# Side-chain changes in a minibinder for a RelE/ParE family toxin

The target is a type II toxin-antitoxin system RelE/ParE family toxin.

Target sequence: MRVFKTKWFTKAAKSHAIKDSELCQAIEAVTQGKADDLGGGVYKKRLNQNRDRAIILAKGGVNWFYTFLYAKQDMANIDDRELAGFRELAKHYANLADEKITALIKRKELVEICHDCKK

Starting binder: QNKDLMDEAMVITLQYKAYFMSLSRNDKSKKVPEEVLTSFMDTIKPLLSEEDYNYFAGLAQKLINAEEDNDDEVLSFFDQVFELIKKLKQ

Predicted structure:
């Protein structure tokens, strides 16, 4: 299992002072079913230490991708177009070969985190 | 061949679309479409033919120059790029 942030999630998280340690704790809870399953590999979870924020995760096969960050007031209002877009992204992440993930990291379009979540 | 790069291009397009959605929820300034579209076009340029790049660069510039932001038109722009890349992969 590998965990990633998109380039733009990384910038959003930094501007809201959300640390990778919190994201790594959140992914453990998500893998235990402690998240809203929106279908199509898309999950929504409210953060524990930044409780005025929620995140959107895309599950790509065995890997997890932080894709979107909401303010609390927006958490209930994901529209159908947004959800379809996240589902399409999750589908493509699930079909990415490891060399393509490496290429996206080299392009700085993905950042890998939670290196010690492996067990 | 460009087919080898199309999976990356598809993912990049969907990630920028998601970035735009995040920005539009938190910042309604006119700069949001320009920054997103400019960065996207710079990123995707080496992954497209000159003809396809020029077509979408023209559409992106129209969106940047628009007097009013229209989030639906920006999302449609990303969807059009994605559909082109999907066809090129096939």
């Amino acid at each position: 299992m590998r965990v990633f942030k998109t380039k733009w999630f990384t910038k959003a998280a930094k501007s809201h002072a959300i640390k990778d340690s919190e994201l790594c704790q959140a992914i453990e809870a998500v893998t235990q079913g402690k998240a809203d399953d929106l279908g199509g590999g898309v999950y929504k979870k409210r953060l524990n230490q930044n409780r005025d924020r929620a995140i959107i995760l895309a599950k790509g096969g065995v890997n997890w991708f932080y894709t979107f960050l909401y303010a609390k007031q927006d958490m209930a209002n994901i529209d159908d177009r947004e959800l379809a877009g996240f589902r399409e992204l999750a589908k493509h992440y699930a079909n990415l070969a490891d060399e393509k993930i490496t290429a996206l990291i080299k392009r700085k379009e993905l950042v890998e985190i939670c290196h010690d979540c492996k067990k | 061949q460009n087919k080898d790069l199309m999976d990356e291009a598809m993912v990049i397009t969907l990630q920028y679309k998601a970035y735009f959605m995040s920005l539009s929820r938190n910042d309604k300034s006119k700069k949001v479409p320009e920054e997103v579209l400019t960065s996207f076009m710079d990123t995707i340029k080496p992954l497209l033919s000159e003809e396809d790049y020029n077509y979408f660069a023209g559409l992106a510039q129209k969106l940047i120059n628009a007097e009013e932001d229209n989030d639906d038109e920006v999302l449609s722009f990303f969807d059009q790029v994605f559909e082109l890349i999907k066809k090129l992969k096939q």

All structures and outcomes here are computed predictions, and none has been tested by experiment.

## Variant 1: E8G/Y19R

Problem: In binder helix 1, Glu8 lies against target Lys100 and Leu104 and forms a salt bridge with Arg107, while binder Tyr19 contacts target Trp8. How does E8G/Y19R compare with the start?

Solution: Predicted affinity falls. Arg19 still meets Trp8, but Gly8 only grazes Leu104. Glycine's missing side chain and poor helix propensity may be responsible, though neither change is tested alone.

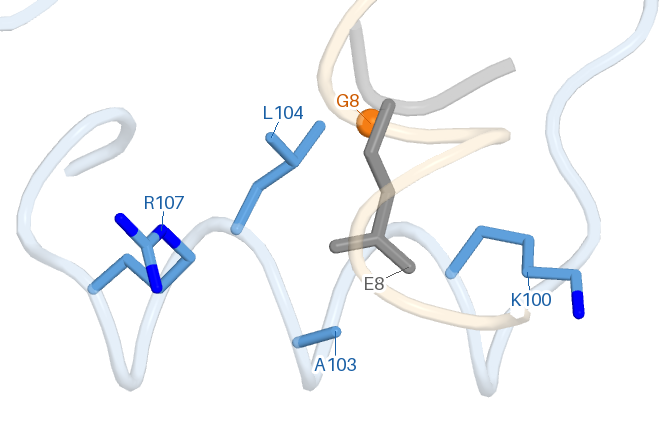
E8G near target Lys100, Leu104 and Arg107, with the old side chain gray, the new one orange and target residues blue. Each close-up shows one of several predicted models, with close polar atoms joined by dashes; the description keeps to bonds found in a majority of the models.

## Variant 2: V11M

Problem: Val11, in binder helix 1, sits among target Tyr93, Leu96 and Leu104. What does V11M do?

Solution: The calculation strongly disfavors it. Met11 keeps Tyr93 and Leu96 but trades Leu104 for target His92, and binder Gln15 loses its hydrogen bond to the backbone of target Glu109. This hydrophobic site probably fits compact valine better than a longer chain.

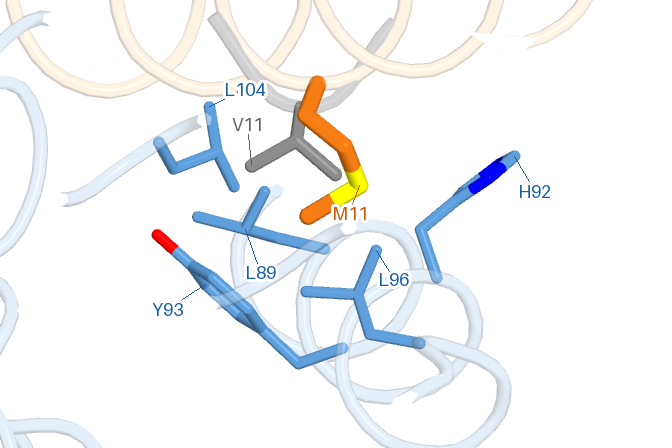
V11M among target His92, Tyr93, Leu96 and Leu104.

## Variant 3: N26I

Problem: Asn26, in binder helix 1, only brushes target Leu69. What follows from N26I?

Solution: Predicted affinity rises, making this the best design so far. Ile26 rests against target Phe68, Asp74 and Met75, and binder Tyr19 also reaches Phe68. Isoleucine likely covers nonpolar surface that asparagine leaves exposed.

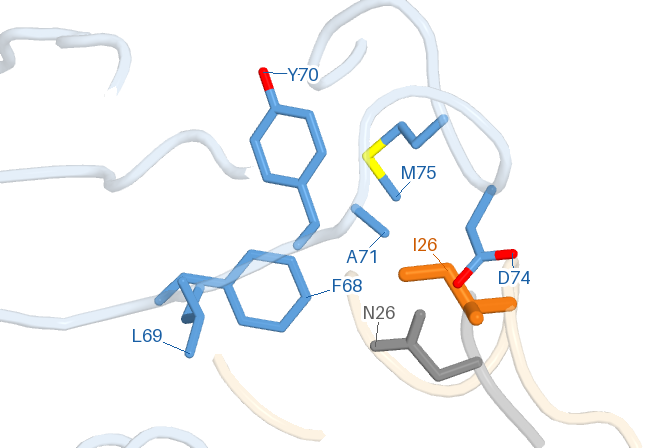
N26I beside target Phe68, Leu69, Asp74 and Met75.

## Variant 4: S22D

Problem: Ser22, in binder helix 1, contacts target Phe68 and Glu82. With Ile26 in place, how does S22D fare?

Solution: It is disfavored by the calculation. Asp22 adds contact with target Phe86 but puts a negative charge near Glu82, so repulsion is the likely cost. Binder Arg25 also loses its salt bridge to target Asp79.

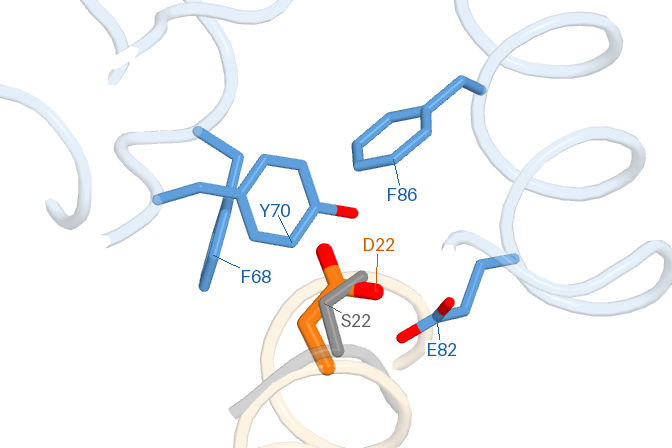
S22D near target Phe68, Glu82 and Phe86.

## Variant 5: S22M/T43Q

Problem: Binder Ser22 meets target Phe68 and Glu82, and Thr43 in binder helix 2 meets target Glu109. What is the effect of S22M/T43Q?

Solution: Predicted affinity holds about level, and the pair is not kept. Met22 additionally reaches target Tyr70, Met75, Ile78 and Phe86, while Gln43 stays against Glu109. Losses elsewhere, including binder Glu8's salt bridge to target Lys100, may offset the added packing.

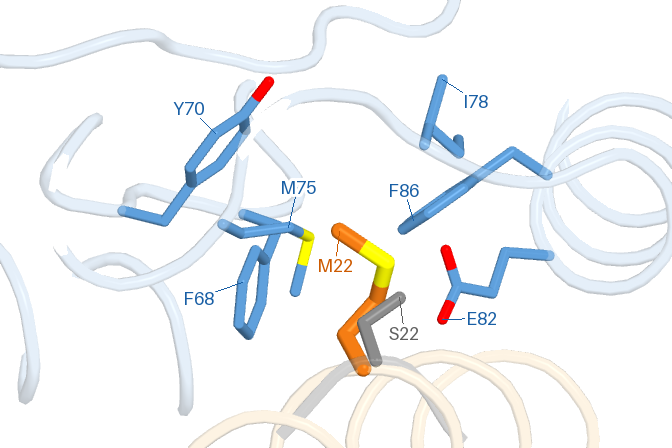
S22M among target Phe68, Tyr70, Met75, Ile78, Glu82 and Phe86.

## Variant 6: A18L

Problem: Ala18, in binder helix 1, touches target Phe86. What happens with A18L?

Solution: The calculation shows no clear preference, so alanine stays. Leu18 spans target Gly85, Phe86 and Leu89, but binder Gln15, Tyr19 and Ser22 each lose some packing. The extra bulk seems to fit at its neighbors' expense.

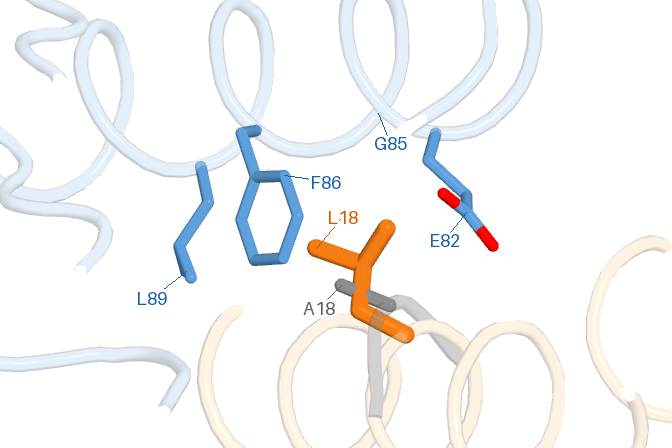
A18L beside target Gly85, Phe86 and Leu89.

## Variant 7: L5K/D7E

Problem: Early in binder helix 1, Leu5 skims target Lys100 and Arg107, and binder Asp7 skims Lys100. How does L5K/D7E compare?

Solution: Predicted affinity is essentially unchanged, and neither change is retained. Lys5 has no lasting target contact, while Glu7 meets target Leu96. Both positions appear peripheral.

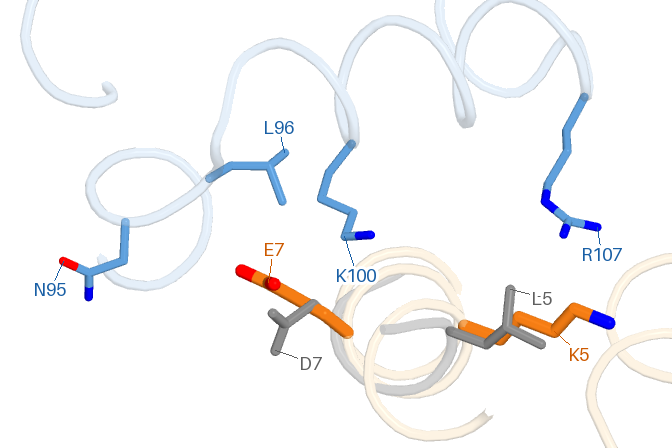
D7E and L5K near target Leu96, Lys100 and Arg107.

## Variant 8: E8K/L14V

Problem: Binder Glu8 forms salt bridges with target Lys100 and Arg107. Further along helix 1, binder Leu14 contacts target Glu88, Leu89 and His92. What does E8K/L14V do?

Solution: Predicted affinity falls sharply. Lys8 loses the salt bridges and merely grazes target Ala103, while Val14 no longer reaches His92. A positive charge facing a basic patch and a shortened hydrophobic side chain could both contribute.

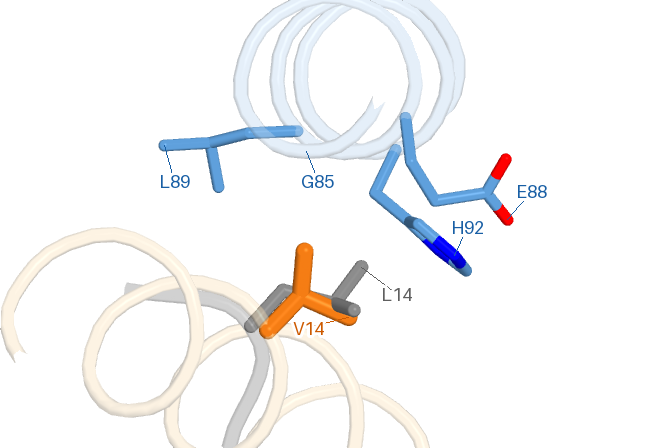
L14V beside target Glu88, Leu89 and His92.

## Variant 9: V36W

Problem: Val36, in binder helix 2, makes glancing contact with target Trp8. How does V36W fare?

Solution: The calculation disfavors it. Trp36 settles against Trp8, but binder Glu35 loses its contact there, and binder Tyr16 loses a hydrogen bond to target Lys7. The large ring may disturb the surrounding fit.

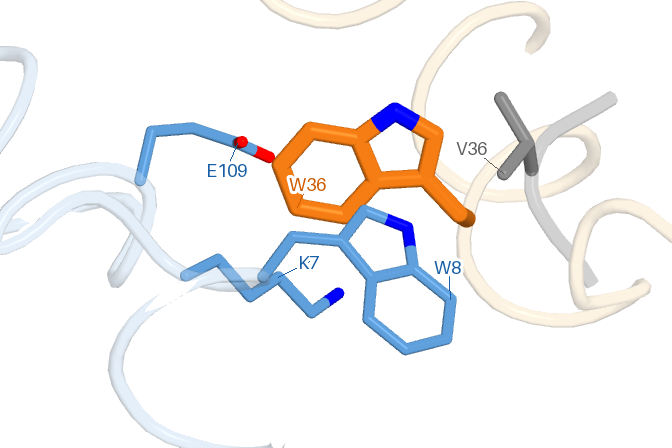
V36W near target Lys7, Trp8 and Glu109, with the old binder overlaid on the new pose.

## Variant 10: E8L/I26S

Problem: Binder Glu8 pairs with target Lys100 and Arg107, while binder Ile26 covers target Phe68, Asp74 and Met75. What follows from E8L/I26S?

Solution: Predicted affinity falls. Leu8 contacts target Lys100, Ala103 and Leu104 but cannot form salt bridges, and small, polar Ser26 has no persistent target contact. Either loss could account for the result.

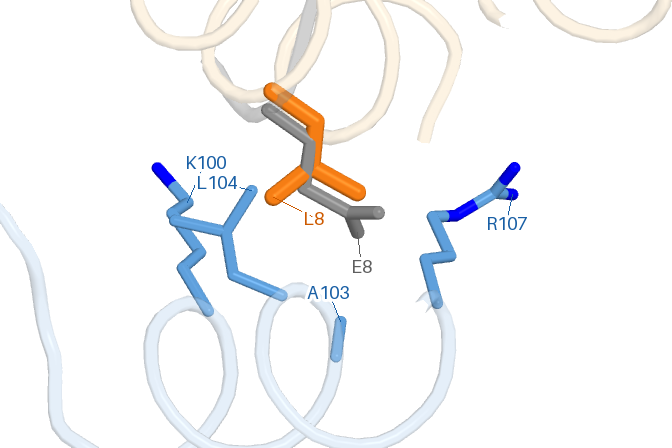
E8L near target Lys100, Ala103, Leu104 and Arg107.

## Variant 11: L47E

Problem: Leu47, in binder helix 2, leans on target Arg107. What is the effect of L47E?

Solution: Predicted affinity hardly moves, so leucine remains. Glu47 forms a salt bridge with Arg107 as binder Glu8 loses its own, which suggests an exchange of partners with little net gain.

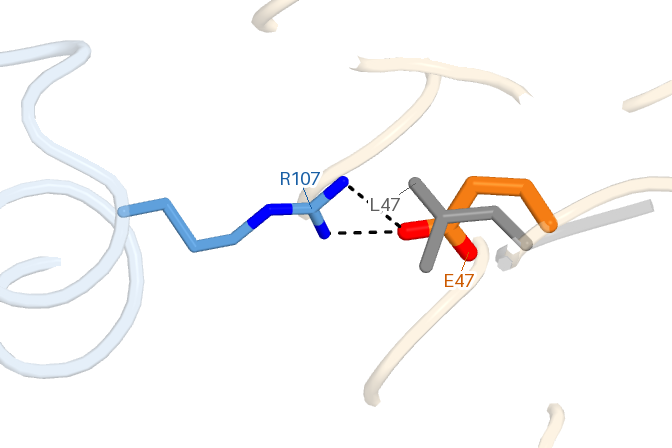
L47E beside target Arg107.

## Variant 12: E73D

Problem: Glu73, in binder helix 4, has no consistent contact with the target. What does E73D do?

Solution: The calculation rates both about equally, and glutamate stays. Asp73 preserves the charge and likewise sits off the interface, so the target probably sees little difference.

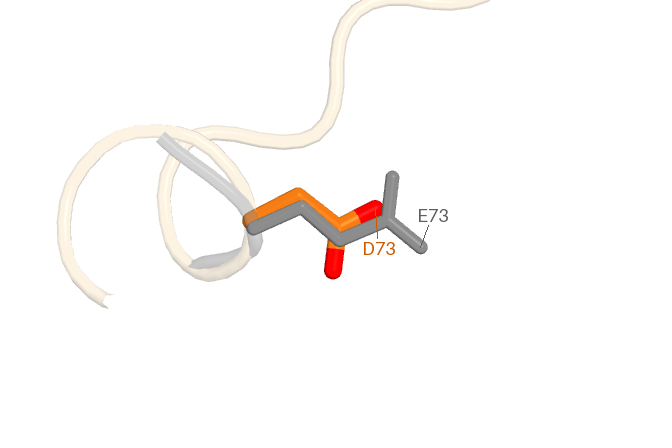
E73D, with no target residue close enough to draw.

## Variant 13: R25H

Problem: Arg25, in binder helix 1, forms salt bridges with target Asp79 and Glu82, touches Met75 and hydrogen-bonds to the Asn77 backbone. How does R25H compare?

Solution: It is disfavored by the calculation. His25 keeps the backbone bond and touches Glu82, but the salt bridges disappear. Shorter and mostly neutral, histidine seems a poorer match for this acidic patch.

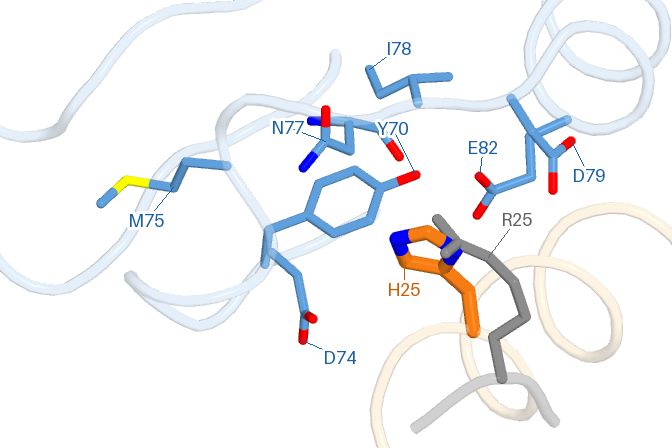
R25H among target Met75, Asn77, Asp79 and Glu82.

## Variant 14: Q15I/L23W

Problem: In binder helix 1, Gln15 contacts target Thr6, Leu89 and Tyr93, hydrogen-bonding to the last, while binder Leu23 brushes target Phe68. What happens with Q15I/L23W?

Solution: Predicted affinity falls steeply. Ile15 keeps those neighbors without the hydrogen bond, Trp23 finds no stable target contact, and binder Val11 loses target Leu104. The lost polar bond or the added bulk may matter, but their effects cannot be separated.

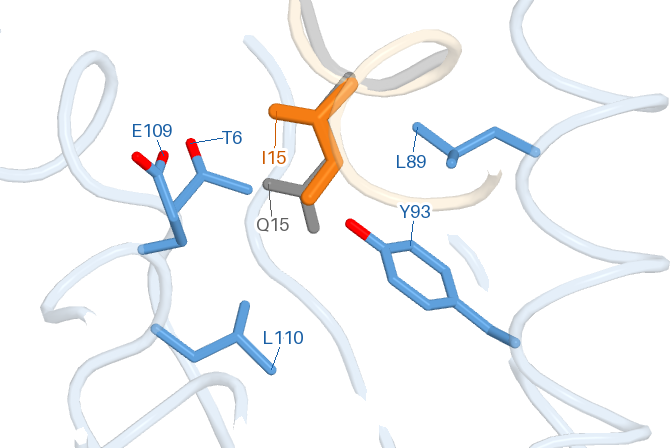
Q15I near target Thr6, Leu89, Tyr93 and Glu109.

## Variant 15: Y16H/A18T

Problem: Tyr16, in binder helix 1, lies against target Trp8 and hydrogen-bonds to target Lys7 and Glu109. Binder Ala18 touches target Phe86. How does Y16H/A18T fare?

Solution: The calculation favors the pair, which joins Ile26 in the best design so far. His16 keeps only Trp8, Thr18 meets target Gly85 as well as Phe86, and binder Phe82 gains target Glu88. A snugger fit at position 18 might outweigh the lost hydrogen bonds, though neither change can be credited alone.

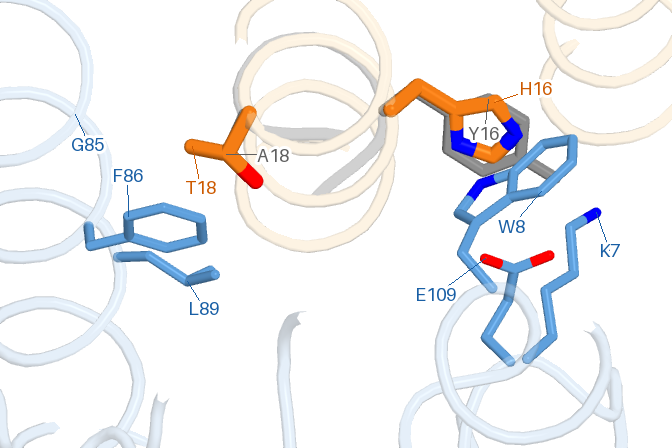
Y16H and A18T near target Lys7, Trp8, Gly85, Phe86 and Glu109.

## Variant 16: H16Y/I26Y

Problem: Binder His16 now contacts target Trp8, and binder Ile26 contacts target Phe68, Asp74 and Met75. What follows from H16Y/I26Y?

Solution: Predicted affinity falls. Tyr16 regains its hydrogen bonds to target Lys7 and Glu109. Tyr26 trades Phe68 and Asp74 for target Tyr70 and bonds to the backbone of target Met75 and Asn77. These bonds may not repay the cost of shedding water, and either change could be responsible.

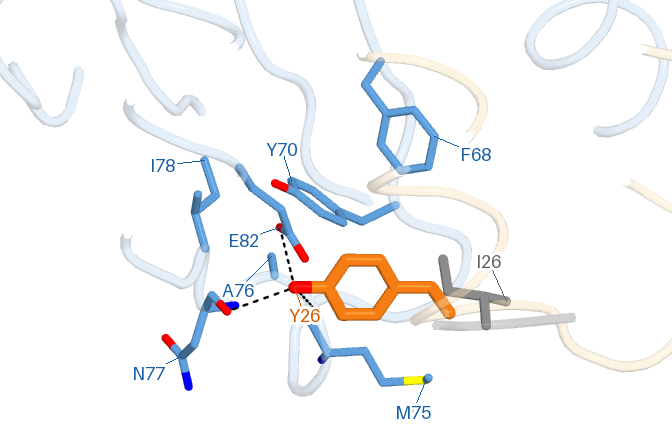
I26Y among target Phe68, Tyr70, Met75 and Asn77.

## Variant 17: L23K/I85A

Problem: Binder Leu23 lightly touches target Phe68, and Ile85 in binder helix 4 has no regular target contact. What does L23K/I85A do?

Solution: Predicted affinity rises, and both changes enter the best design so far. Lys23 still only skims Phe68, and Ala85 stays off the interface. Binder Val36 gains target Trp8, while binder Phe82 loses target Glu88. The contacts do not explain the improvement.

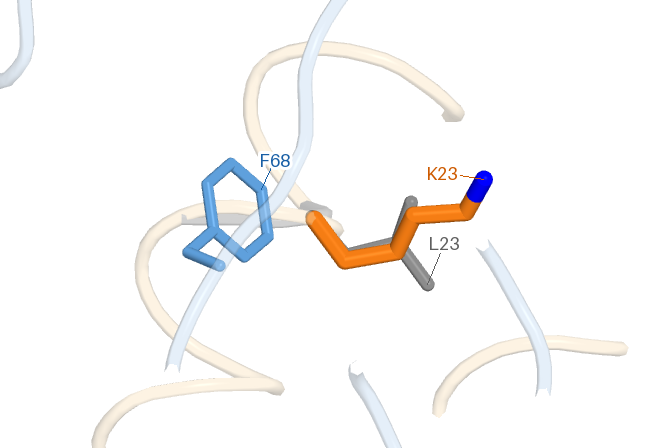
L23K beside target Phe68.

## Variant 18: E35K

Problem: Glu35, in binder helix 2, rests against target Trp8 and forms a salt bridge with target Lys11. What is the effect of E35K?

Solution: The calculation is largely indifferent, so glutamate is kept. Lys35 loses the salt bridge and only grazes Trp8, suggesting that Glu35's contacts contribute little.

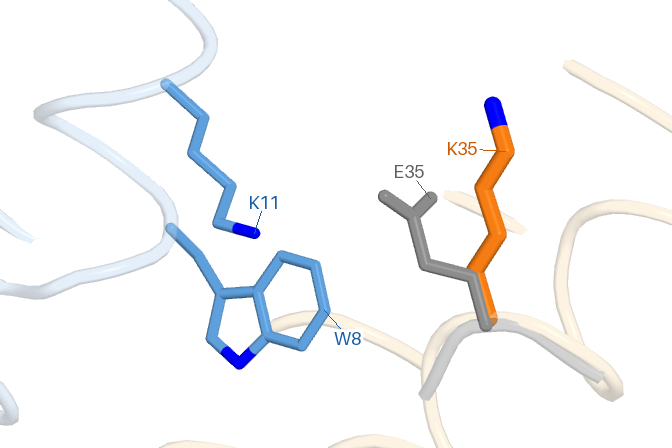
E35K near target Trp8 and Lys11.

## Variant 19: Q15V/I26K

Problem: Binder Gln15 contacts target Thr6 and Leu89 and hydrogen-bonds to Tyr93 and Glu109. Binder Ile26 meets target Phe68, Asp74 and Met75. How does Q15V/I26K compare?

Solution: Predicted affinity stays about the same, and the pair is not adopted. Val15 retains only Thr6 and Leu89, while Lys26 gives up Phe68 and Met75 but forms a salt bridge with Asp74. That bridge may offset the losses, or Gln15's hydrogen bonds may be dispensable.

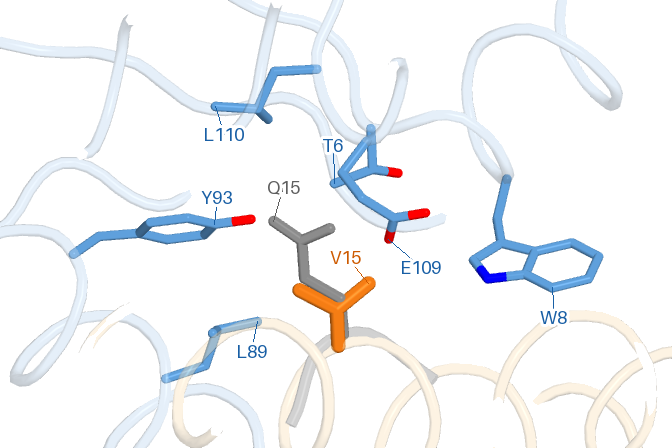
Q15V near target Thr6, Leu89, Tyr93 and Glu109.

## The resulting design

The best design overall is variant 17, carrying Y16H/A18T/L23K/N26I/I85A. The calculation strongly favors it over the start, and its interface is predicted with confidence.

Final binder: QNKDLMDEAMVITLQHKTYFMSKSRIDKSKKVPEEVLTSFMDTIKPLLSEEDYNYFAGLAQKLINAEEDNDDEVLSFFDQVFELAKKLKQ

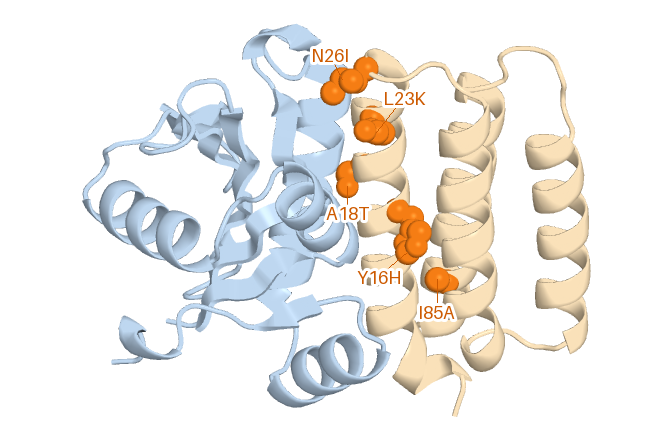
The final complex, with the target pale blue, the binder pale orange and side chains that differ from the start as orange spheres.

## What this target wants from a binder

Binder helix 1 carries most of the modelled interface. The predictions favor compact, hydrophobic Val11 against target Tyr93, Leu96 and Leu104, with binder Leu14 nearby reaching target Leu89 and His92. At binder position 26 they favor isoleucine over asparagine, although lysine facing target Asp74 is tolerated alongside Q15V.

The predictions also favor complementary charges: binder Arg25 for target Asp79 and Glu82, and probably binder Glu8 for target Lys100 and Arg107, though Glu8 is never changed alone. Between these sites, binder Gln15 supplies hydrogen bonds, and His16 and Thr18 are favored together against target Trp8 and Phe86. Binder Lys23 and Ala85 are also favored as a pair, for no evident reason at the interface.

On the binder, the calculation argues against methionine at 11, aspartate at 22, histidine at 25, tryptophan at 36, and the pairs Q15I/L23W and H16Y/I26Y, as well as every tested pair that removes Glu8. Extra bulk alone is unreliable: larger side chains at 18, 22 and 36 gain contacts while others are lost, and bring no rise in predicted affinity in the A18L, S22M/T43Q or V36W variants.